Interviewer: How does a binder grip a site where small side chains and exposed backbone lie among charged residues? That is the problem posed by this HxlR family transcriptional regulator from Hyphomicrobiales.

The target sequence is: MPGKTDLATFNCSLARALNDVGDWWTLLIIRDAFLGAQRFSEFQRSLGMARNTLSDRLERLCAAGVLLRGGALARPIYSLTEKGRALAPALVALQQWGDQFASENRPPVVVTDQRGRRLPRVKLVDSDGAEVGPDDLRFRPGPGADERTRARFQAVKSVRKVLK

The starting minibinder, 87 residues long, is: GFREFREFLRNPRNRRIFRRQRDAALELLRFVQSGGDYTSRAYRRRYRRLQRQYDRATEELYKASPGELSEGLQNDDFFRYLLRRFQ

This is the structural model for those sequences.
Amino acid sequence: MPGKTDLATFNCSLARALNDVGDWWTLLIIRDAFLGAQRFSEFQRSLGMARNTLSDRLERLCAAGVLLRGGALARPIYSLTEKGRALAPALVALQQWGDQFASENRPPVVVTDQRGRRLPRVKLVDSDGAEVGPDDLRFRPGPGADERTRARFQAVKSVRKVLK
Amino acid sequence: GFREFREFLRNPRNRRIFRRQRDAALELLRFVQSGGDYTSRAYRRRYRRLQRQYDRATEELYKASPGELSEGLQNDDFFRYLLRRFQ
């Protein structure tokens, strides 16, 4: 399709993830599935989406392996796959960010553990369990890096070395 | 629950029906989790074929199941438990 960026071809895992879930309707559908929505009508009532748009997004999530369509053909259910369930930490982190900066710390919906206690803020930890802050993050080429990616990180490393 | 499902599976025909549904679900899941280009026409054709295969196998399972067991099989948590246990 001319004019559309194909994020799946980027040498970048985040871009590829956004190809699956980067439409804001798809993230809201996934959130509703975590909240227990399973049927088309439940998603439609919750999100107020046009029928054709919701149908398209559910099919895309199923084709991407984030949801599984099952149940009776006339009344299908949509459920999270293991791939979809793996998005929970990202979804919770994004919601916590929204709680602070978009809801003035008055969240309309809270995320808790099984005992009803609110989850603490999602943290990054190193292999020793120590918290890693945003200023301590480092990005390096991984095993899937192409030549352009490797060259990019060589340039960044050289700049940081000079400035230190 | 699990006792009724185990008794259901004592019948060889019911085991075959369940196995076909399980295998269709696993084939579909393996395919959509393989990292293929889901925007391509070839990918979408295969996805739709696997989804239809799964739908048909699922309908056979529901028709073969007693009413209360069939309702349980439509429950997402119970269904996911069965898939993991009988992989």

Designer: It has to fit the shallow surface while accommodating the charges. At the start, the binder's helix 3 runs from target A63 past R69 to the G71–L73 loop, with helix 2 alongside. All the structures and outcomes here are computed predictions, judged at the interface, and none is measured. Each variant is compared with the template, the best design so far.

Interviewer: What happens with V32T, Q51R, Q74D and D76P?

Designer: That variant comes out ahead in the prediction and becomes the template. Binder Q74 only grazes the target, whereas D74 forms a salt bridge with target R39. Binder P76 gives up a hydrogen bond to target S79 but rests against S79 and Q38, and T32 stays on target G65. Binder R51 trades a hydrogen bond to the target's R69 backbone for a salt bridge with target E59. No single replacement can take the credit.

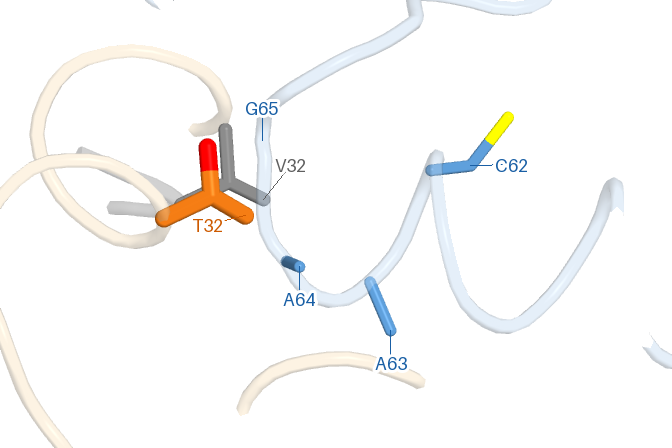
V32T beside target C62, A63, A64 and G65, with the old side chain gray, the new one orange and target residues blue. These views use one predicted model apiece and draw its polar contacts as dashes; the text counts only contacts that most of the models share.

Interviewer: What about L28V, L29F, D37N and Y47P?

Designer: It is predicted to bind far worse, so the template stays. No reliable bound arrangement emerges. In the template, binder Y47 covers target C62 and A63 and hydrogen-bonds to target E59. Proline removes that ring and may disrupt helix 3, though the other replacements could contribute.

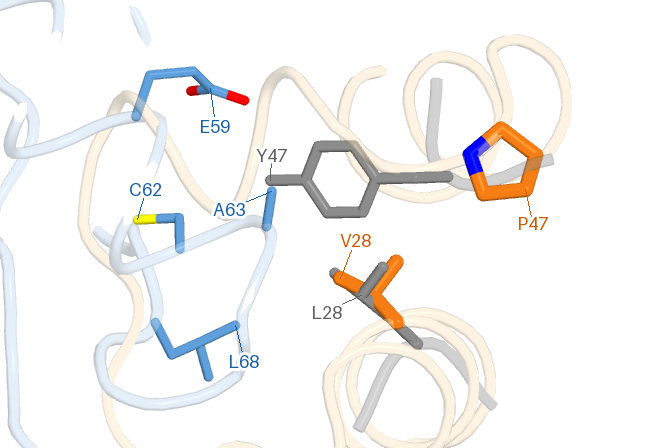
Y47P and L28V laid onto the template's pose, near target E59, C62, A63 and L68.

Interviewer: And Q21A with T58L?

Designer: This pair is predicted to bind better, and both carry forward. On helix 3, T58 hardly reaches target G71, while L58 lies against G70. Glycine leaves its backbone accessible, which plausibly suits a longer nonpolar side chain. Binder position 21 makes no consistent contact either way, although alanine may help its helix.

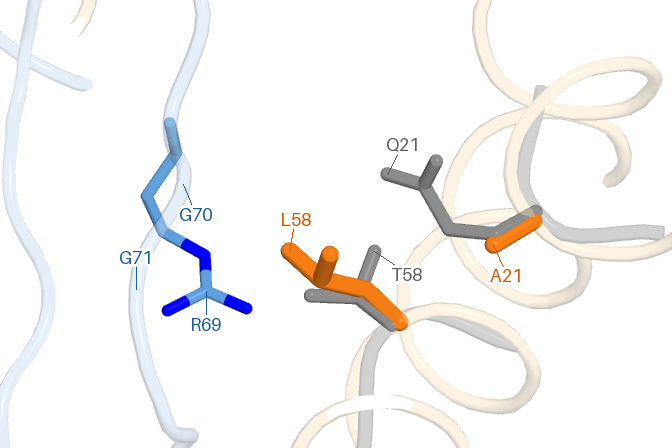
T58L and Q21A, with target R69, G70 and G71.

Interviewer: How do T39D, Y47F and R51Q fare?

Designer: They come out ahead in the prediction and enter the template. In a binder loop, D39 gains a salt bridge with target R60, where threonine only brushes target N19. Binder F47 still covers target C62 and A63 without the hydroxyl. Restoring Q51 recovers the hydrogen bond to the backbone of target R69 and removes a positive charge beside that arginine, while binder R48 pairs with target E59 again. Better charge matching is a reasonable inference.

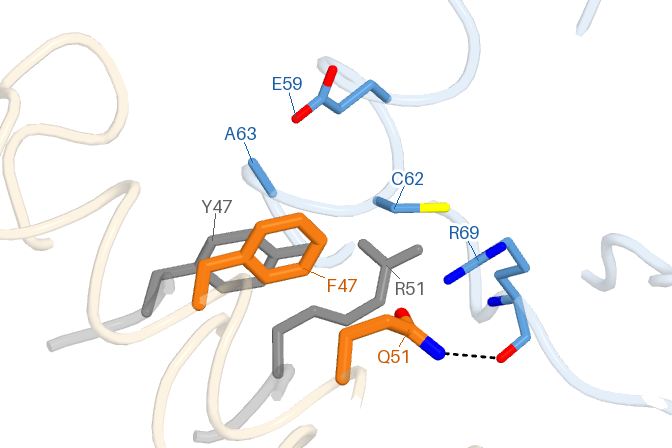
Y47F and R51Q, with target E59, C62, A63 and R69.

Interviewer: What do R44E, D55Q, L58M and L73E do?

Designer: The variant falls far behind in the prediction and is dropped. Its placement is too uncertain to read new contacts. The template has salt bridges from binder R44 to target E59 and from binder D55 to target R69. Reversing one charge and neutralizing the other would probably break both.

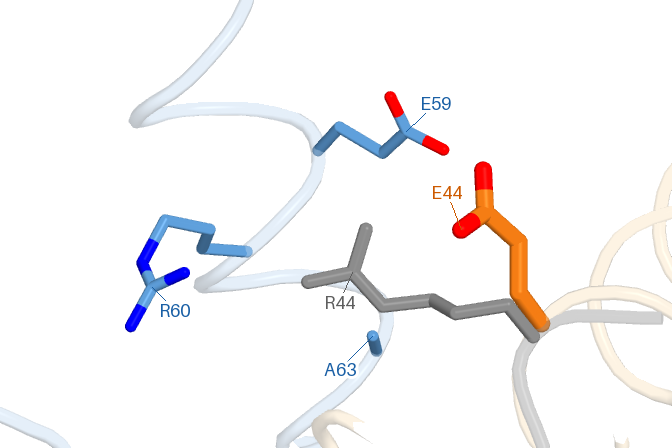
R44E laid onto the template's pose, near target E59, R60 and A63.

Interviewer: Suppose the binder takes Q51R and E59D.

Designer: Predicted binding is far worse, and neither is kept. Binder R51 pairs with target E59, but loses the backbone hydrogen bond and sits near the positive target R69. Binder R48 also loses its bridge, so one salt bridge merely replaces another. The binder's own E59 hydrogen-bonds to the backbone of target L73, whereas the shorter D59 only leans on that residue.

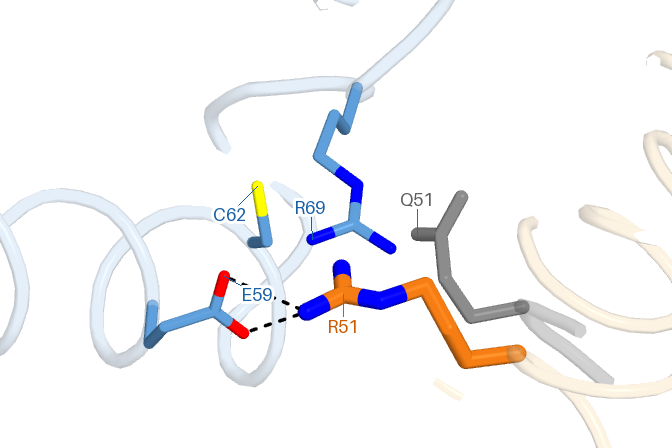
Q51R, with target E59, C62 and R69.

Interviewer: And if A25V joins Q51R and E59D?

Designer: That comes out behind in the prediction, leaving the template unchanged. On helix 2, V25 reaches target L68, where alanine has no stable contact. Both hydrogen bonds to the target backbone are again missing, as is the bridge from binder D39 to target R60. The setback is smaller than with the pair alone, suggesting that valine helps.

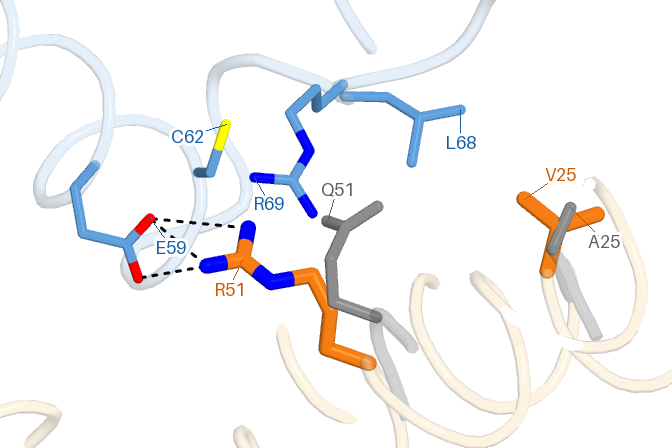
Q51R and A25V, with target E59, C62, L68 and R69.

Interviewer: What about A25V with D37S?

Designer: This variant is predicted to bind better and becomes the template. Binder V25 again meets target L68, a natural hydrophobic pairing. Binder S37 lightly touches target D6 and N19, where D37 has no lasting contact, and removing a negative charge near D6 may help. Next door, binder Y38 leaves target A64 for E59 and R60, hydrogen-bonding to the glutamate.

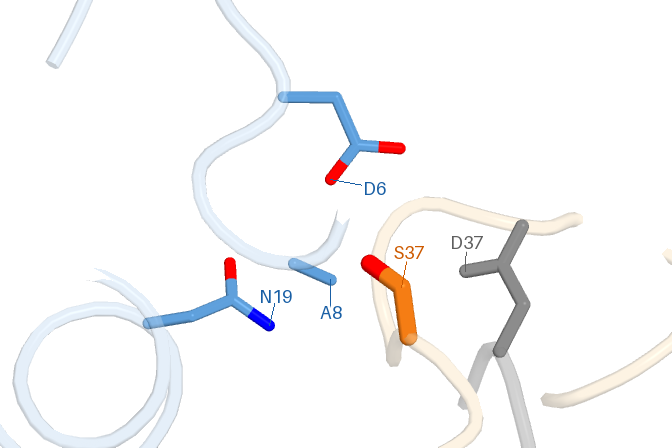
D37S, with target D6, A8 and N19.

Interviewer: How does Y54V with E59D compare?

Designer: It lands far behind in the prediction and is set aside. Binder Y54 lies against target L68, while V54 only skims target R69. Binder D59 again lacks the bond to the target's L73 backbone. Valine is short and branches close to the main chain, so it may cost both packing and stability in helix 3.

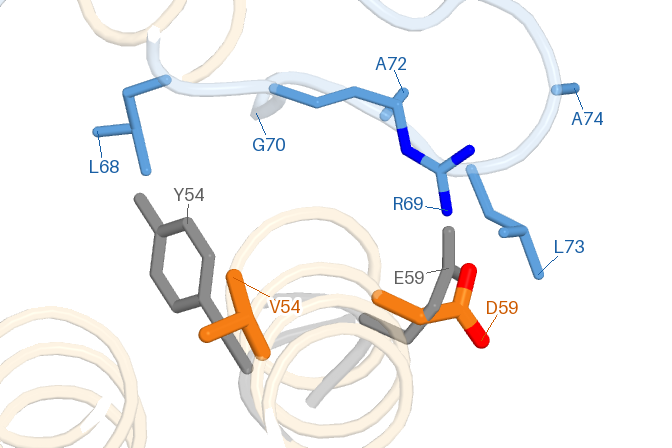
Y54V and E59D, with target L68, R69, G70, A72, L73 and A74.

Interviewer: What do Q51R and E59D do on the present template?

Designer: They are predicted to bind worse and are not adopted. Both positions lose their hydrogen bonds to the target backbone, and R51 again puts like charge beside target R69. Binder Y54 picks up a bond to that arginine's backbone, apparently without making up the difference.

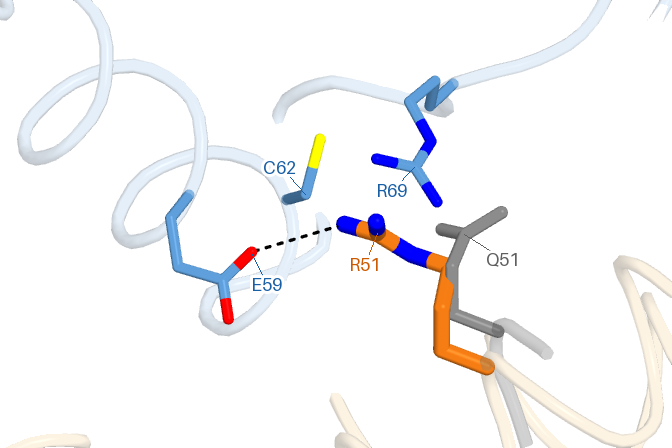
Q51R beside target E59, C62 and R69.

Interviewer: And F31Y with E59D?

Designer: The prediction is about level, so the template stands. Neither ring at binder position 31 steadily engages the target. Binder D59 swaps the hydrogen bond to target L73 for simple packing. That bond seems dispensable, which points toward Q51R and Y54V in the earlier setbacks.

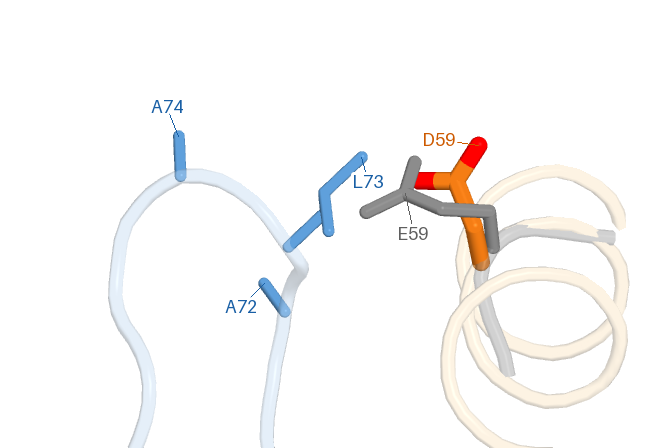
E59D, with target A72, L73 and A74.

Interviewer: What comes of A42G and Q51R?

Designer: The variant comes out behind in the prediction and is discarded. Binder position 42 has no regular target contact, though glycine could loosen helix 3. Binder R51 again exchanges the bond to target R69 for a bridge to target E59. Arginine now looks unfavorable here, and its early appearance in an improved variant may reflect the replacements that accompany it there.

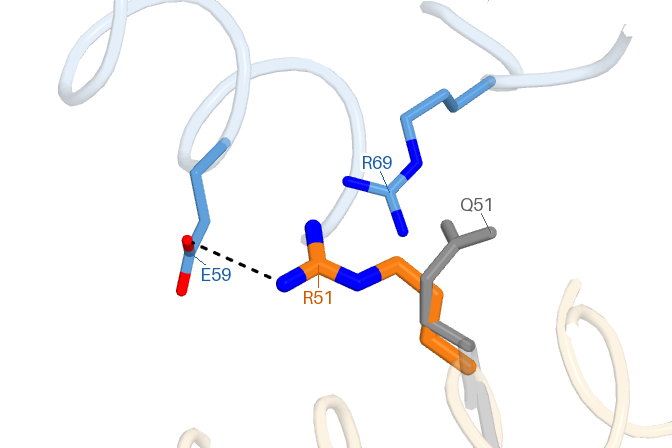
Q51R, with target E59 and R69.

Interviewer: How about Q33S with E59D?

Designer: Predicted binding is essentially unchanged, and the template is retained. Binder position 33 has no settled partner before or after. Binder D59 rests on target L73 without the hydrogen bond, again at little apparent cost.

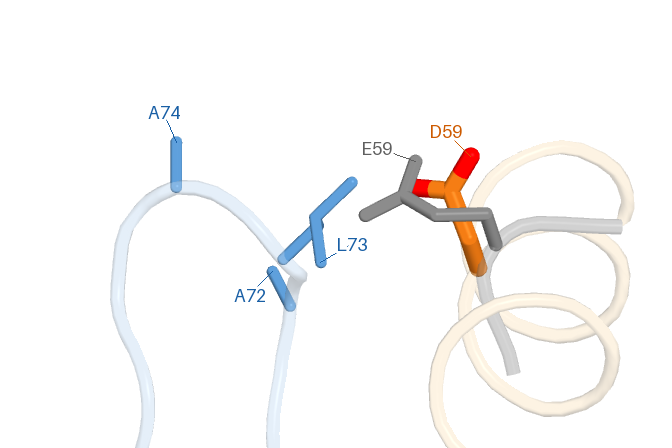
E59D beside target A72, L73 and A74.

Interviewer: What happens with L28E and F47M?

Designer: The pair is predicted to bind far worse and is rejected. There is no dependable model of the bound variant. Binder L28 lies at the edge of target L68, so glutamate may bring charge into nonpolar surroundings. Flexible methionine replaces the ring spanning target E59, C62 and A63. Either change could be responsible.

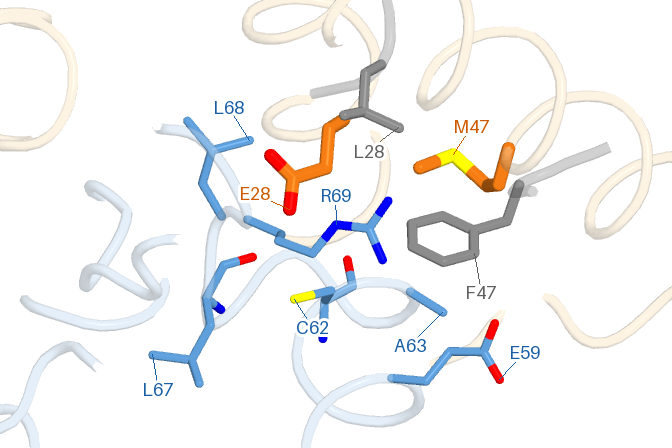
L28E and F47M laid onto the template's pose, near target E59, C62, A63, L67, L68 and R69.

Interviewer: And G1M, S34T, Y54L and D77A?

Designer: They come out roughly even in the prediction, and none carries forward. Binder positions 1, 34 and 77 make no sustained target contact. Binder L54 only grazes target L68 and R69, and V25 loses its contact with target L68. The contacts don't explain why leucine is tolerated at 54 when valine seems not to be, but leucine's greater preference for helices might.

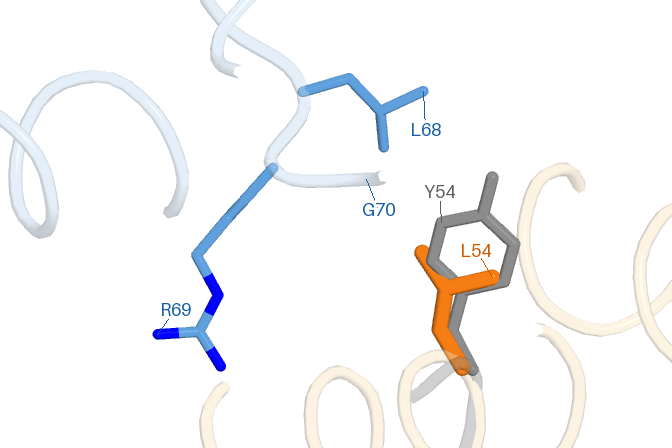
Y54L, with target L68, R69 and G70.

Interviewer: What about R41P with E59D?

Designer: The prediction shows no clear change, so the template holds. Binder D59 once more trades its hydrogen bond for packing against target L73. Binder position 41 has no steady contact in either form and sits near the start of helix 3, where proline is often easier to accommodate.

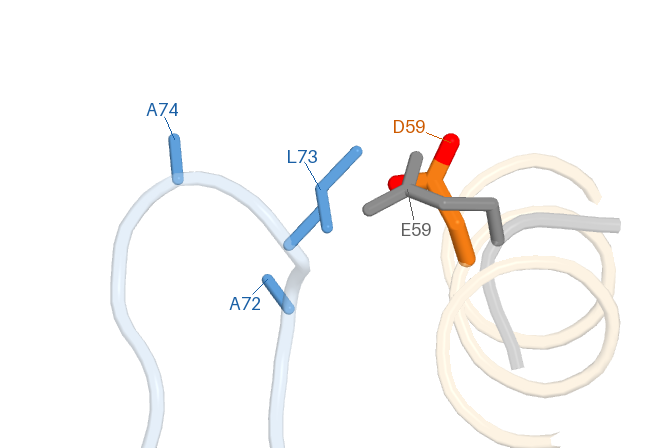
E59D near target A72, L73 and A74.

Interviewer: Which design is best overall?

Designer: The template that takes in A25V and D37S. It is predicted to bind far better than the start, with a confidently modelled interface. It carries Q21A, A25V, V32T, D37S, T39D, Y47F, T58L, Q74D and D76P, with glutamine restored at 51.

Its sequence is: GFREFREFLRNPRNRRIFRRARDAVLELLRFTQSGGSYDSRAYRRRFRRLQRQYDRALEELYKASPGELSEGLDNPDFFRYLLRRFQ

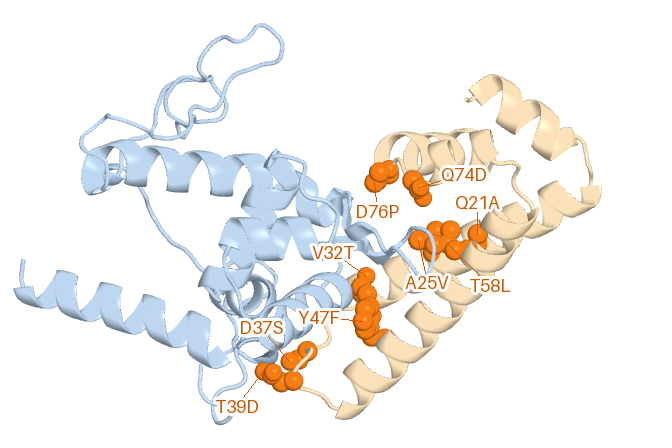
The whole final complex, with the target pale blue, the binder pale orange and side chains that differ from the start as orange spheres.

Interviewer: So what does this target want from a binder?

Designer: The predictions favor an intact helix 3 that lays large side chains over small target residues: an aromatic ring at 47 on C62 and A63, leucine at 58 on G70 and G71, and tyrosine at 62 on G71 and A72. Binder V25 and Y54 cover target L68, and binder P76 meets target Q38 and S79.

They also favor neutral hydrogen bonds to the target backbone, from binder Y43 to A63 and binder Q51 to R69. Around these, binder D39, R48 and D55 pair with target R60, E59 and R69, respectively, while binder Y38 hydrogen-bonds to that same glutamate. Binder position 59 appears to accept either acid.

The predictions argue against arginine at binder position 51, valine at 54, a charge at 28, losing the ring at 47, and changing the charges at 44 and 55. Because the replacements come in groups, each warning is an inference, and the one at 51 has the most repeated support.